A helical surface keeps its backbone hydrogen bonds largely to itself, so a binder has to work with side chains, covering nonpolar ones without stranding the charged and polar groups beside them. Here the surface belongs to a four helix bundle protein from a Chitinophagaceae bacterium, and the binder is a nanobody. None of these designs has been made or assayed; structures and outcomes alike are computed.

The target sequence, possibly one domain of the protein: MKRLKVLAVNTAKLCLKFPNNIVNKTYIGQIIRCSSSVSANYRAACRGKSKADFVNKLRIAEEELDETMHFYELLAEFNEPFKQELRGLYVIANELLSINIASINTDLKNMTAEKEKATGQIRSKIKNH

The starting nanobody, numbered sequentially rather than by an antibody scheme: EVQLQASGGGLVQAGGSLRLSCAASRSIKRINKMGWYRQAPGKQRELVASISTNGNTNYPDSVKGRFAISRDNAENTVYLQMNSLKPEDTAVYYCNTELGLGVNFWGQGTQVTVSS

Co-folded model of the target and the binder:
């Protein structure tokens, strides 16, 4: 959670170093939106009331983090002097994306297990009648 | 960080077969390309097989027709089927994932030894 906010802040700080042009203005606007949205959606997921709501919010965070990584790639094409700094953020974002995907998969597995347990209990009750 | 666990190597007679597996610590359906490389003692690491997200495969002439790469996104695993093995196929085999911005992750490798 804290690392997603740090990523968003460091992304914005790096973007402040880019030259002003129409390509950078457009891409910077997009990456600021999606990188901050990752942190916001993860925080919302942690405050959710159900496992389904938690997973839904994590899937939104996954999409925004993947989009953030895409804009690192685009910015690197037009800002060669900053390519190594962008690559550094890209590696961190990939690690955080992997953690987010693992959390989604764990929660989906747990939801399936709970559904199968409930179904088994209903079938046992039917058999005993 | 994508962790890659390679397995399935071993000792086999010439003409035999082996199947290598590479399990990834995260979903492989978002990874652009996965592949197998090999390195024999005193030689440079060389591509053996690659597979893209859309299923396109690539092989060097030295293994074409004998080796087949496949992926299972549900198990996050890539396989290399090696048939008609020759002594010159003896090497450590490494699996690899390729992301953007020159970011690659490598497995530890698995030894394949083909005796004549």
């Amino acid at each position: 959670m804290k690392r997603l906010k740090v990523l968003a802040v460091n992304t914005a700080k790096l973007c402040l170093k880019f030259p002003n042009n129409i390509v950078n203005k457009t891409y910077i606007g997009q990456i600021i939106r999606c990188s901050s949205s990752v942190s916001a959606n993860y925080r919302a997921a942690c405050r959710g009331k159900s496992k389904a709501d938690f997973v839904n919010k994590l899937r939104i965070a996954e999409e925004e983090l993947d989009e953030t990584m895409h804009f690192y790639e685009l910015l690197a094409e037009f800002n060669e002097p900053f390519k190594q700094e962008l690559r550094g953020l890209y590696v961190i974002a990939n690690e955080l994306l992997s953690i987010n995907i693992a959390s989604i998969n764990t929660d989906l597995k747990n939801m399936t297990a709970e559904k199968e347990k409930a179904t088994g209990q209903i079938r046992s009750k039917i058999k005993n009648h | 960080e994508v962790q890659l666990q390679a397995s399935g190597g071993g000792l086999v007679q010439a003409g035999g077969s082996l199947r290598l597996s590479c399990a990834a610590s995260r979903s492989i359906k978002r990874i652009n390309k996965m592949g197998w490389y090999r390195q024999a003692p005193g030689k440079q690491r060389e591509l053996v097989a690659s597979i893209s997200t859309n299923g396109n495969t690539n092989y060097p002439d030295s293994v074409k027709g004998r080796f087949a790469i496949s992926r299972d996104n549900a198990e996050n695993t890539v396989y290399l089927q090696m048939n008609s093995l020759k002594p010159e196929d003896t090497a450590v085999y490494y699996c690899n994932t390729e992301l953007g911005l020159g970011v690659n992750f490598w497995g530890q490798g698995t030894q394949v030894t083909v005796s004549s």

In the starting model, the binder's CDR1 offers Arg26 to target Asn94 and Arg30 to target Asp66, while CDR3 gathers around target Tyr90. Each step makes a substitution in the incumbent, the best design so far, and is judged against it.

Step 1, p.Leu99Ser in CDR3, ranks lower. The binder's leucine rests against target Tyr90, whereas the serine variant cannot be placed reliably. A small hydroxyl side chain is probably poor cover for the aromatic ring.

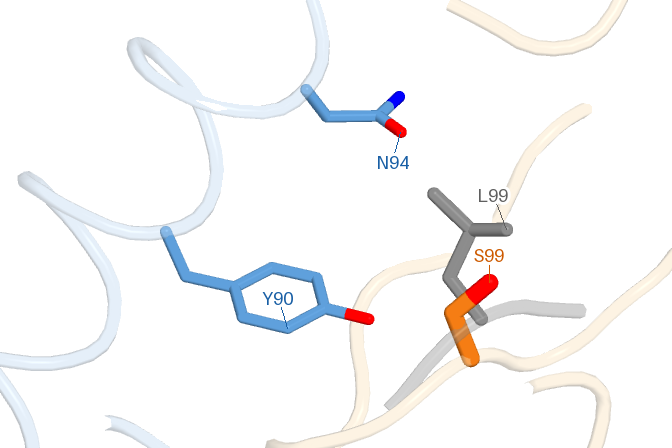
Close-up of p.Leu99Ser, with the old side chain in gray, the new one in orange, and target Tyr90 and Asn94 in blue. Throughout, dashed lines are the polar contacts of just the one model drawn; the text counts only contacts that most of the models share.

Step 2, p.Gly100Thr in CDR3, ranks about level, and the incumbent stays. Glycine hydrogen-bonds to target Tyr90 through its backbone. Threonine could in principle do likewise, but its pose is too uncertain to tell.

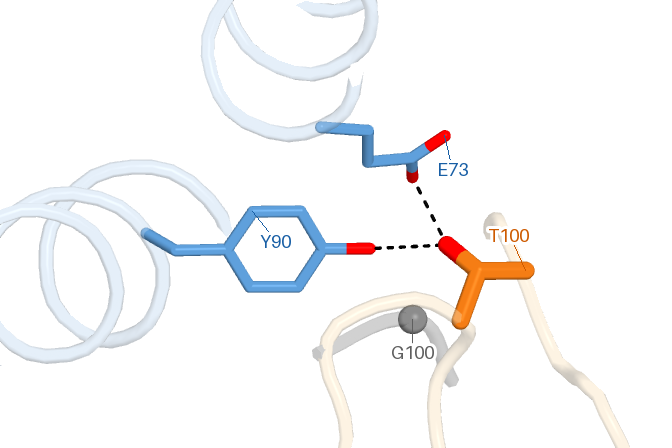
The p.Gly100Thr site with target Glu73 and Tyr90.

In step 3, the CDR3 substitution p.Leu101Trp is expected to hurt. Binder Leu101 nestles among target Tyr72, Ala76, Lys83, Arg87 and Tyr90, and its backbone hydrogen-bonds to that arginine. No dependable pose emerges for tryptophan, which may be too bulky for this hollow.

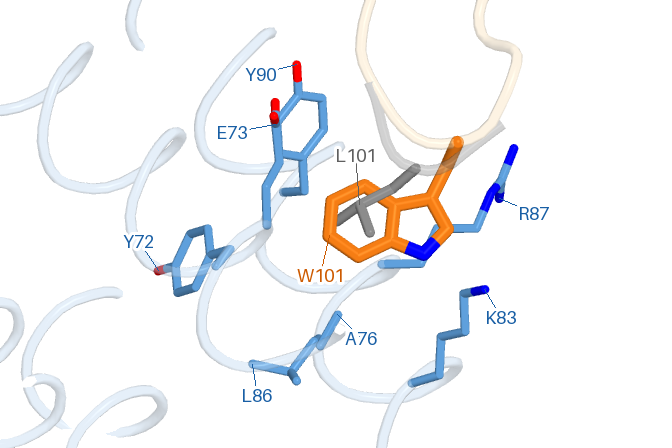
Target Tyr72, Ala76, Lys83, Arg87 and Tyr90 around p.Leu101Trp.

Step 4, p.Leu99Phe, makes no appreciable difference and is not kept. Phenylalanine preserves leucine's contact with target Tyr90 and also reaches target Asn94. Set beside serine, this suggests that the position needs a sizeable nonpolar group, either aliphatic or aromatic.

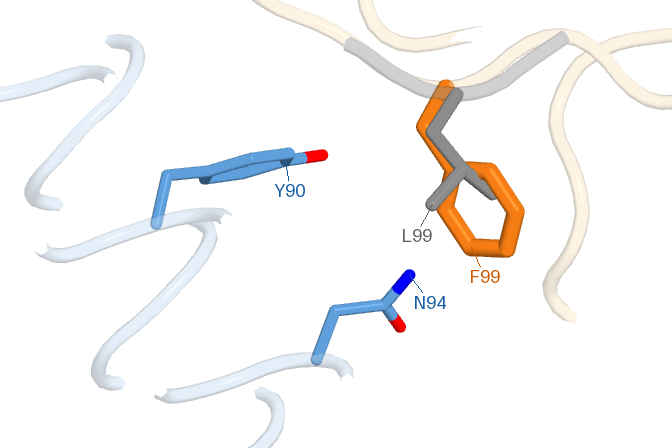
A view of p.Leu99Phe beside target Tyr90 and Asn94.

With p.Arg30Asn in CDR1, step 5 roughly ties the incumbent, which remains in place. A neutral amide cannot reproduce arginine's salt bridge to target Asp66, so that bridge may be dispensable. The variant's placement is too doubtful to show whether anything compensates.

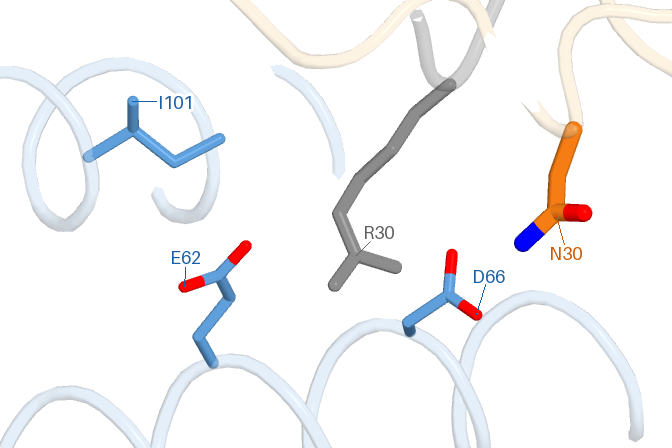
The p.Arg30Asn site with target Glu62, Asp66 and Ile101.

Step 6, p.Val103Arg in CDR3, is inferior by the score. Valine lies against target Tyr90, while the arginine variant has no trustworthy pose. A long, charged chain presumably substitutes badly for a compact hydrophobic one.

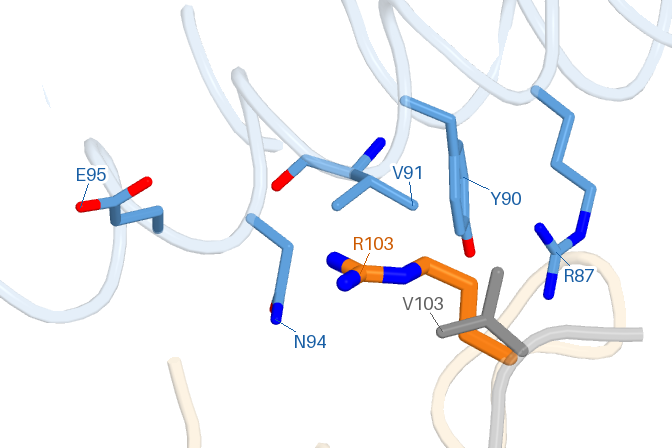
The p.Val103Arg variant laid onto the earlier pose, with target Arg87, Tyr90, Val91, Asn94 and Glu95.

Step 7 brings p.Leu101Gln and ranks lower. The model does not settle on a position for this variant. Among the target side chains that surround leucine, including Tyr72, Ala76 and Tyr90, an amide would likely give up water without finding adequate partners.

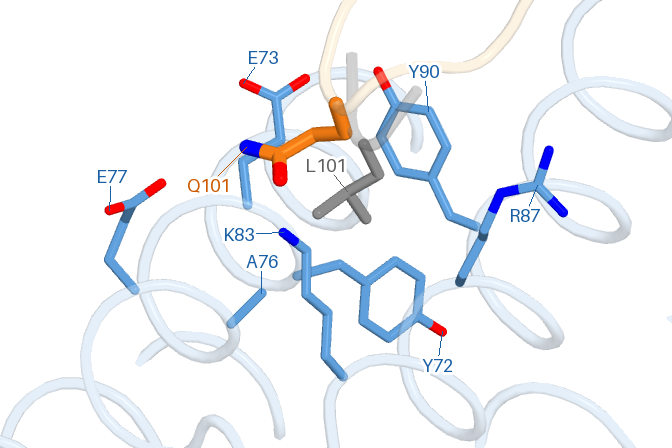
The p.Leu101Gln variant overlaid on the earlier pose, near target Tyr72, Ala76, Lys83, Arg87 and Tyr90.

At step 8, p.Val103Glu is expected to hurt. Valine's contact with target Tyr90 gives way to an uncertain arrangement. Since both charges fare poorly here, the loss of nonpolar character is a likelier cause than the sign of the charge.

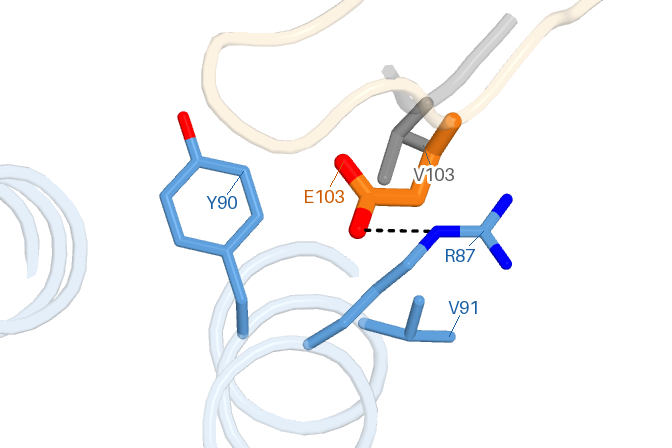
Target Arg87, Tyr90 and Val91 beside p.Val103Glu.

Step 9, p.Leu101Asn, is inferior by the score. Asparagine is close to leucine in size, yet yields no reliable counterpart to leucine's seat between target Tyr72 and Tyr90. Together with glutamine and tryptophan, it points to a need for both moderate size and hydrophobicity.

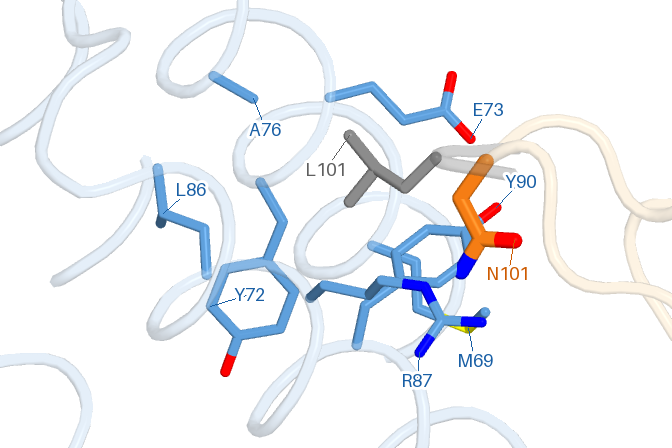
The p.Leu101Asn variant placed on the earlier pose, with target Tyr72, Ala76, Leu86, Arg87 and Tyr90.

Step 10, p.Val103Pro, ranks lower, leaving the starting design as the incumbent. Whether proline keeps valine's contact with target Tyr90 is unclear, because the pose is unresolved. Proline is uncharged, but it restricts the backbone and removes an amide hydrogen, so loop shape may matter here as well as polarity.

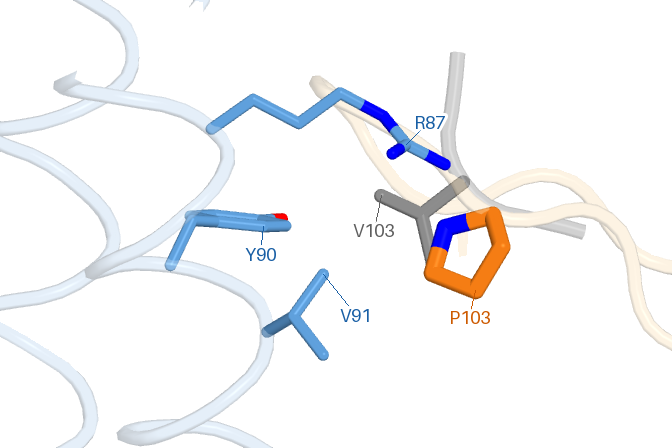
Close-up of p.Val103Pro with target Arg87, Tyr90 and Val91.

Step 11, p.Asn32Lys in CDR1, ranks higher and becomes the incumbent. Neither asparagine nor lysine holds a steady contact with the target. Elsewhere in the loop, binder Ser27 now meets target Ile101, binder Lys29 meets target Leu97, and binder Arg30 meets target Met69, while binder Arg26 loses its hydrogen bond to target Asn94. The benefit appears indirect, perhaps from CDR1 settling onto these nonpolar side chains.

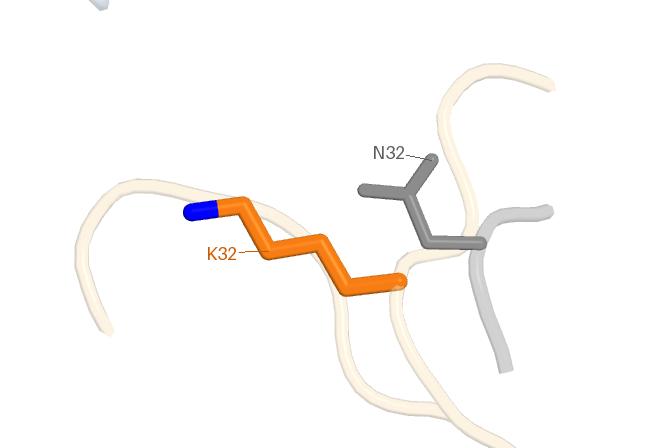
The p.Asn32Lys site, with no target residue near enough to draw.

In step 12, p.Arg30Leu is expected to hurt and is dropped. The incumbent's arginine forms salt bridges with target Asp66 and Glu73, hydrogen-bonds to target His70 and lies along target Met69. Leucine retains only the methionine contact. The binder's Ser27, Lys29 and Leu101 also lose touch with target Ile101, Leu97 and Ala76, respectively. New hydrogen bonds from binder Arg26 to target Asn94 and Ser98, and a bridge from binder Lys32 to target Glu73, apparently do not make up for these losses.

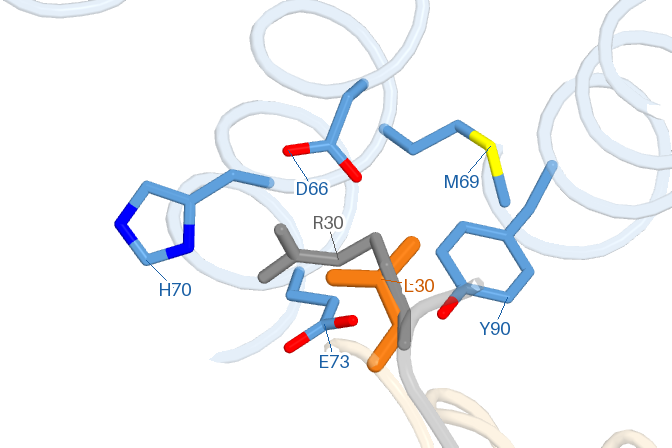
Target Asp66, Met69, His70 and Glu73 around p.Arg30Leu.

Step 13, p.Gly102Glu in CDR3, is inferior by the score, so glycine stays. Its backbone hydrogen bond to target Arg87 is exchanged in the variant for a salt bridge to target Lys83. Binder Arg26 regains target Asn94, but the contacts of binder Ser27 with target Ile101 and binder Lys29 with target Leu97 disappear, as does the hydrogen bond from binder Arg30 to target His70. The new charge pair may come at the price of a poorer fit for CDR1.

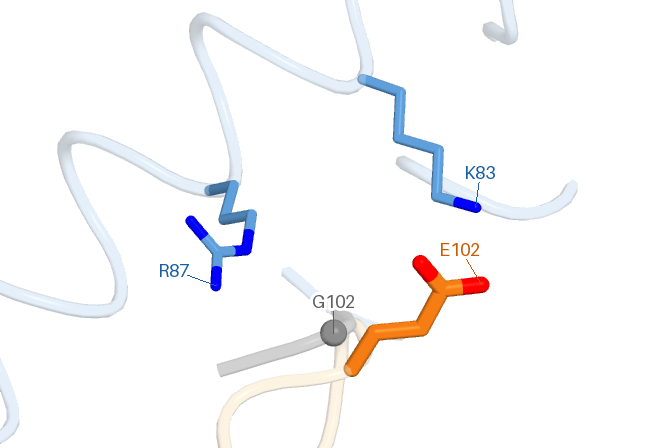
A view of p.Gly102Glu with target Lys83 and Arg87.

Step 14, p.Arg30Tyr, comes out about even and is not carried forward. In place of arginine's salt bridges, tyrosine hydrogen-bonds to target Glu62 and leans on that residue and on target Asp66, Leu97 and Ile101. Binder Lys32 picks up target Glu73, while binder Lys29, Leu101 and Val103 let go of target Leu97, Ala76 and Tyr90, respectively. With tyrosine and, in the starting design, asparagine tolerated but leucine not, this acidic neighborhood seems to call for hydrogen bonding more than for positive charge.

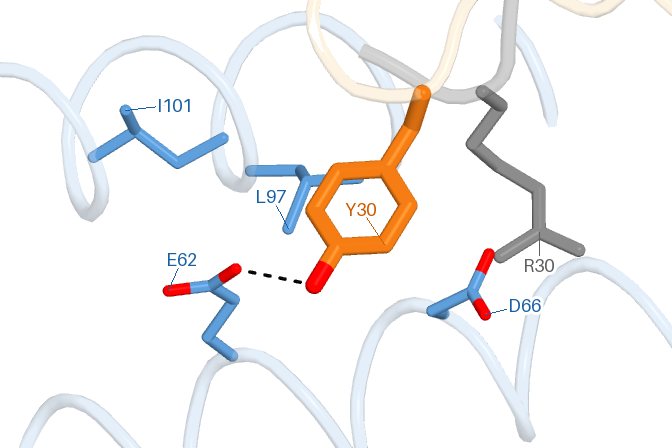
The p.Arg30Tyr site, with the old binder laid onto the new pose, beside target Glu62, Asp66, Leu97 and Ile101.

Step 15, p.Met34Asp in CDR1, is superior by the score and joins Lys32 in the incumbent. Neither the old nor the new residue consistently touches the target. Binder Lys29 gains contact with target Asp66, and binder Phe105 loses contact with target Asn94. These shifts do not explain the result.

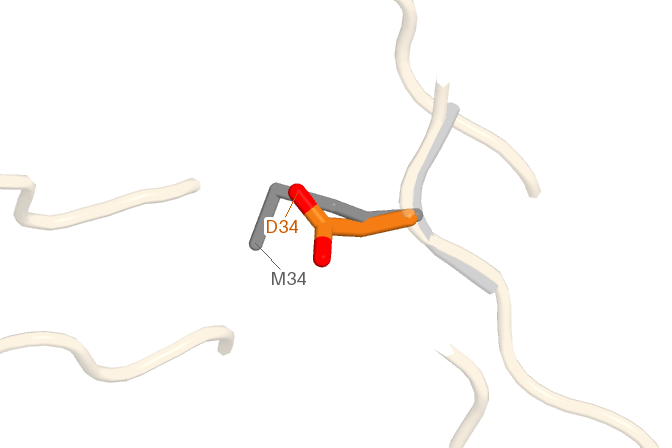
Close-up of p.Met34Asp, with no target residue within drawing range.

At step 16, p.Lys29Pro in CDR1 is expected to help and is kept. Lysine bridges to target Glu62 and touches target Asp66, Leu97 and Ile101. Proline gives up the acidic partners, sits against target Leu97, Ser98 and Ile101, and makes a backbone hydrogen bond to target Asn94. Nearby, binder Arg26 hydrogen-bonds to that same asparagine and trades contact with target Ile99 for target Glu95, while binder Ser27 hydrogen-bonds to target Ser98. In CDR3, Gly102 loses its bond to target Arg87 and Val103 leaves target Tyr90. The rigid, nonpolar ring plausibly suits the aliphatic patch and holds the loop where its neighbors can bond.

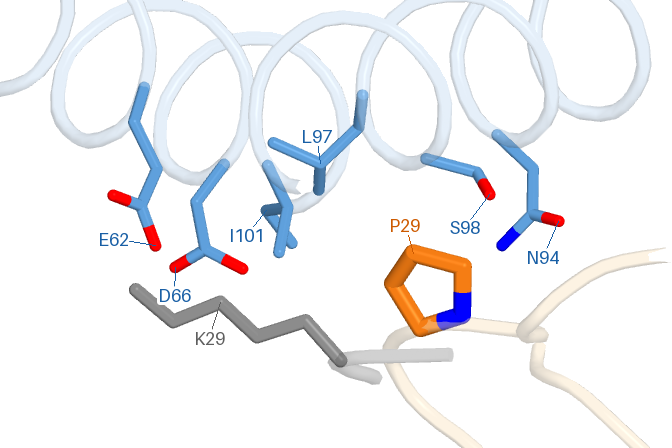
The p.Lys29Pro site with target Glu62, Asp66, Asn94, Leu97, Ser98 and Ile101.

The best design overall carries p.Lys29Pro, p.Asn32Lys and p.Met34Asp. It ranks far higher than the start, and its interface is predicted with confidence.

Its sequence: EVQLQASGGGLVQAGGSLRLSCAASRSIPRIKKDGWYRQAPGKQRELVASISTNGNTNYPDSVKGRFAISRDNAENTVYLQMNSLKPEDTAVYYCNTELGLGVNFWGQGTQVTVSS

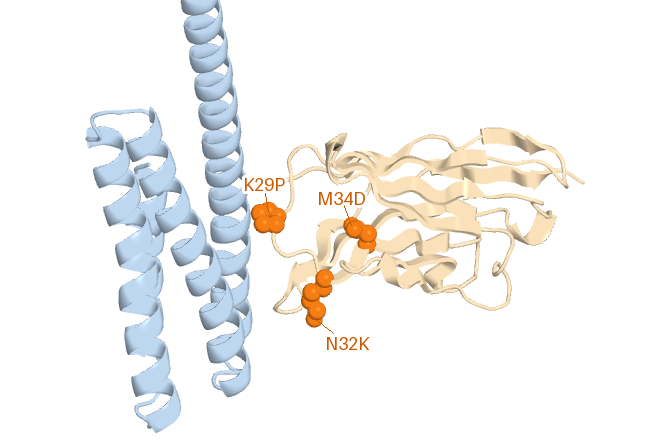
The whole final complex, with the target in pale blue, the binder in pale orange, and side chains that differ from the start as orange spheres.

The predictions favor a binder that covers the region around target Tyr90 with a nonpolar CDR3. On the binder, that means leucine at 101 rather than an amide or tryptophan, leucine or phenylalanine at 99 rather than serine, and valine at 103 rather than a charged residue or proline. That valine ends up against target Arg87 and Val91. Binder Gly100 supplies a backbone hydrogen bond to target Tyr90, though threonine is tolerated, and glycine is preferred to glutamate at 102.

In CDR1, the predictions favor proline at 29 against target Leu97 and Ile101, with binder Arg26 and Ser27 hydrogen-bonding to target Asn94 and Ser98. Binder position 30 does better with a side chain that can hydrogen-bond near the target's acidic residues than with leucine. Lysine at 32 and aspartate at 34 are favored without steady contacts of their own. A new salt bridge is no guarantee of stronger predicted binding, especially when packing is lost elsewhere.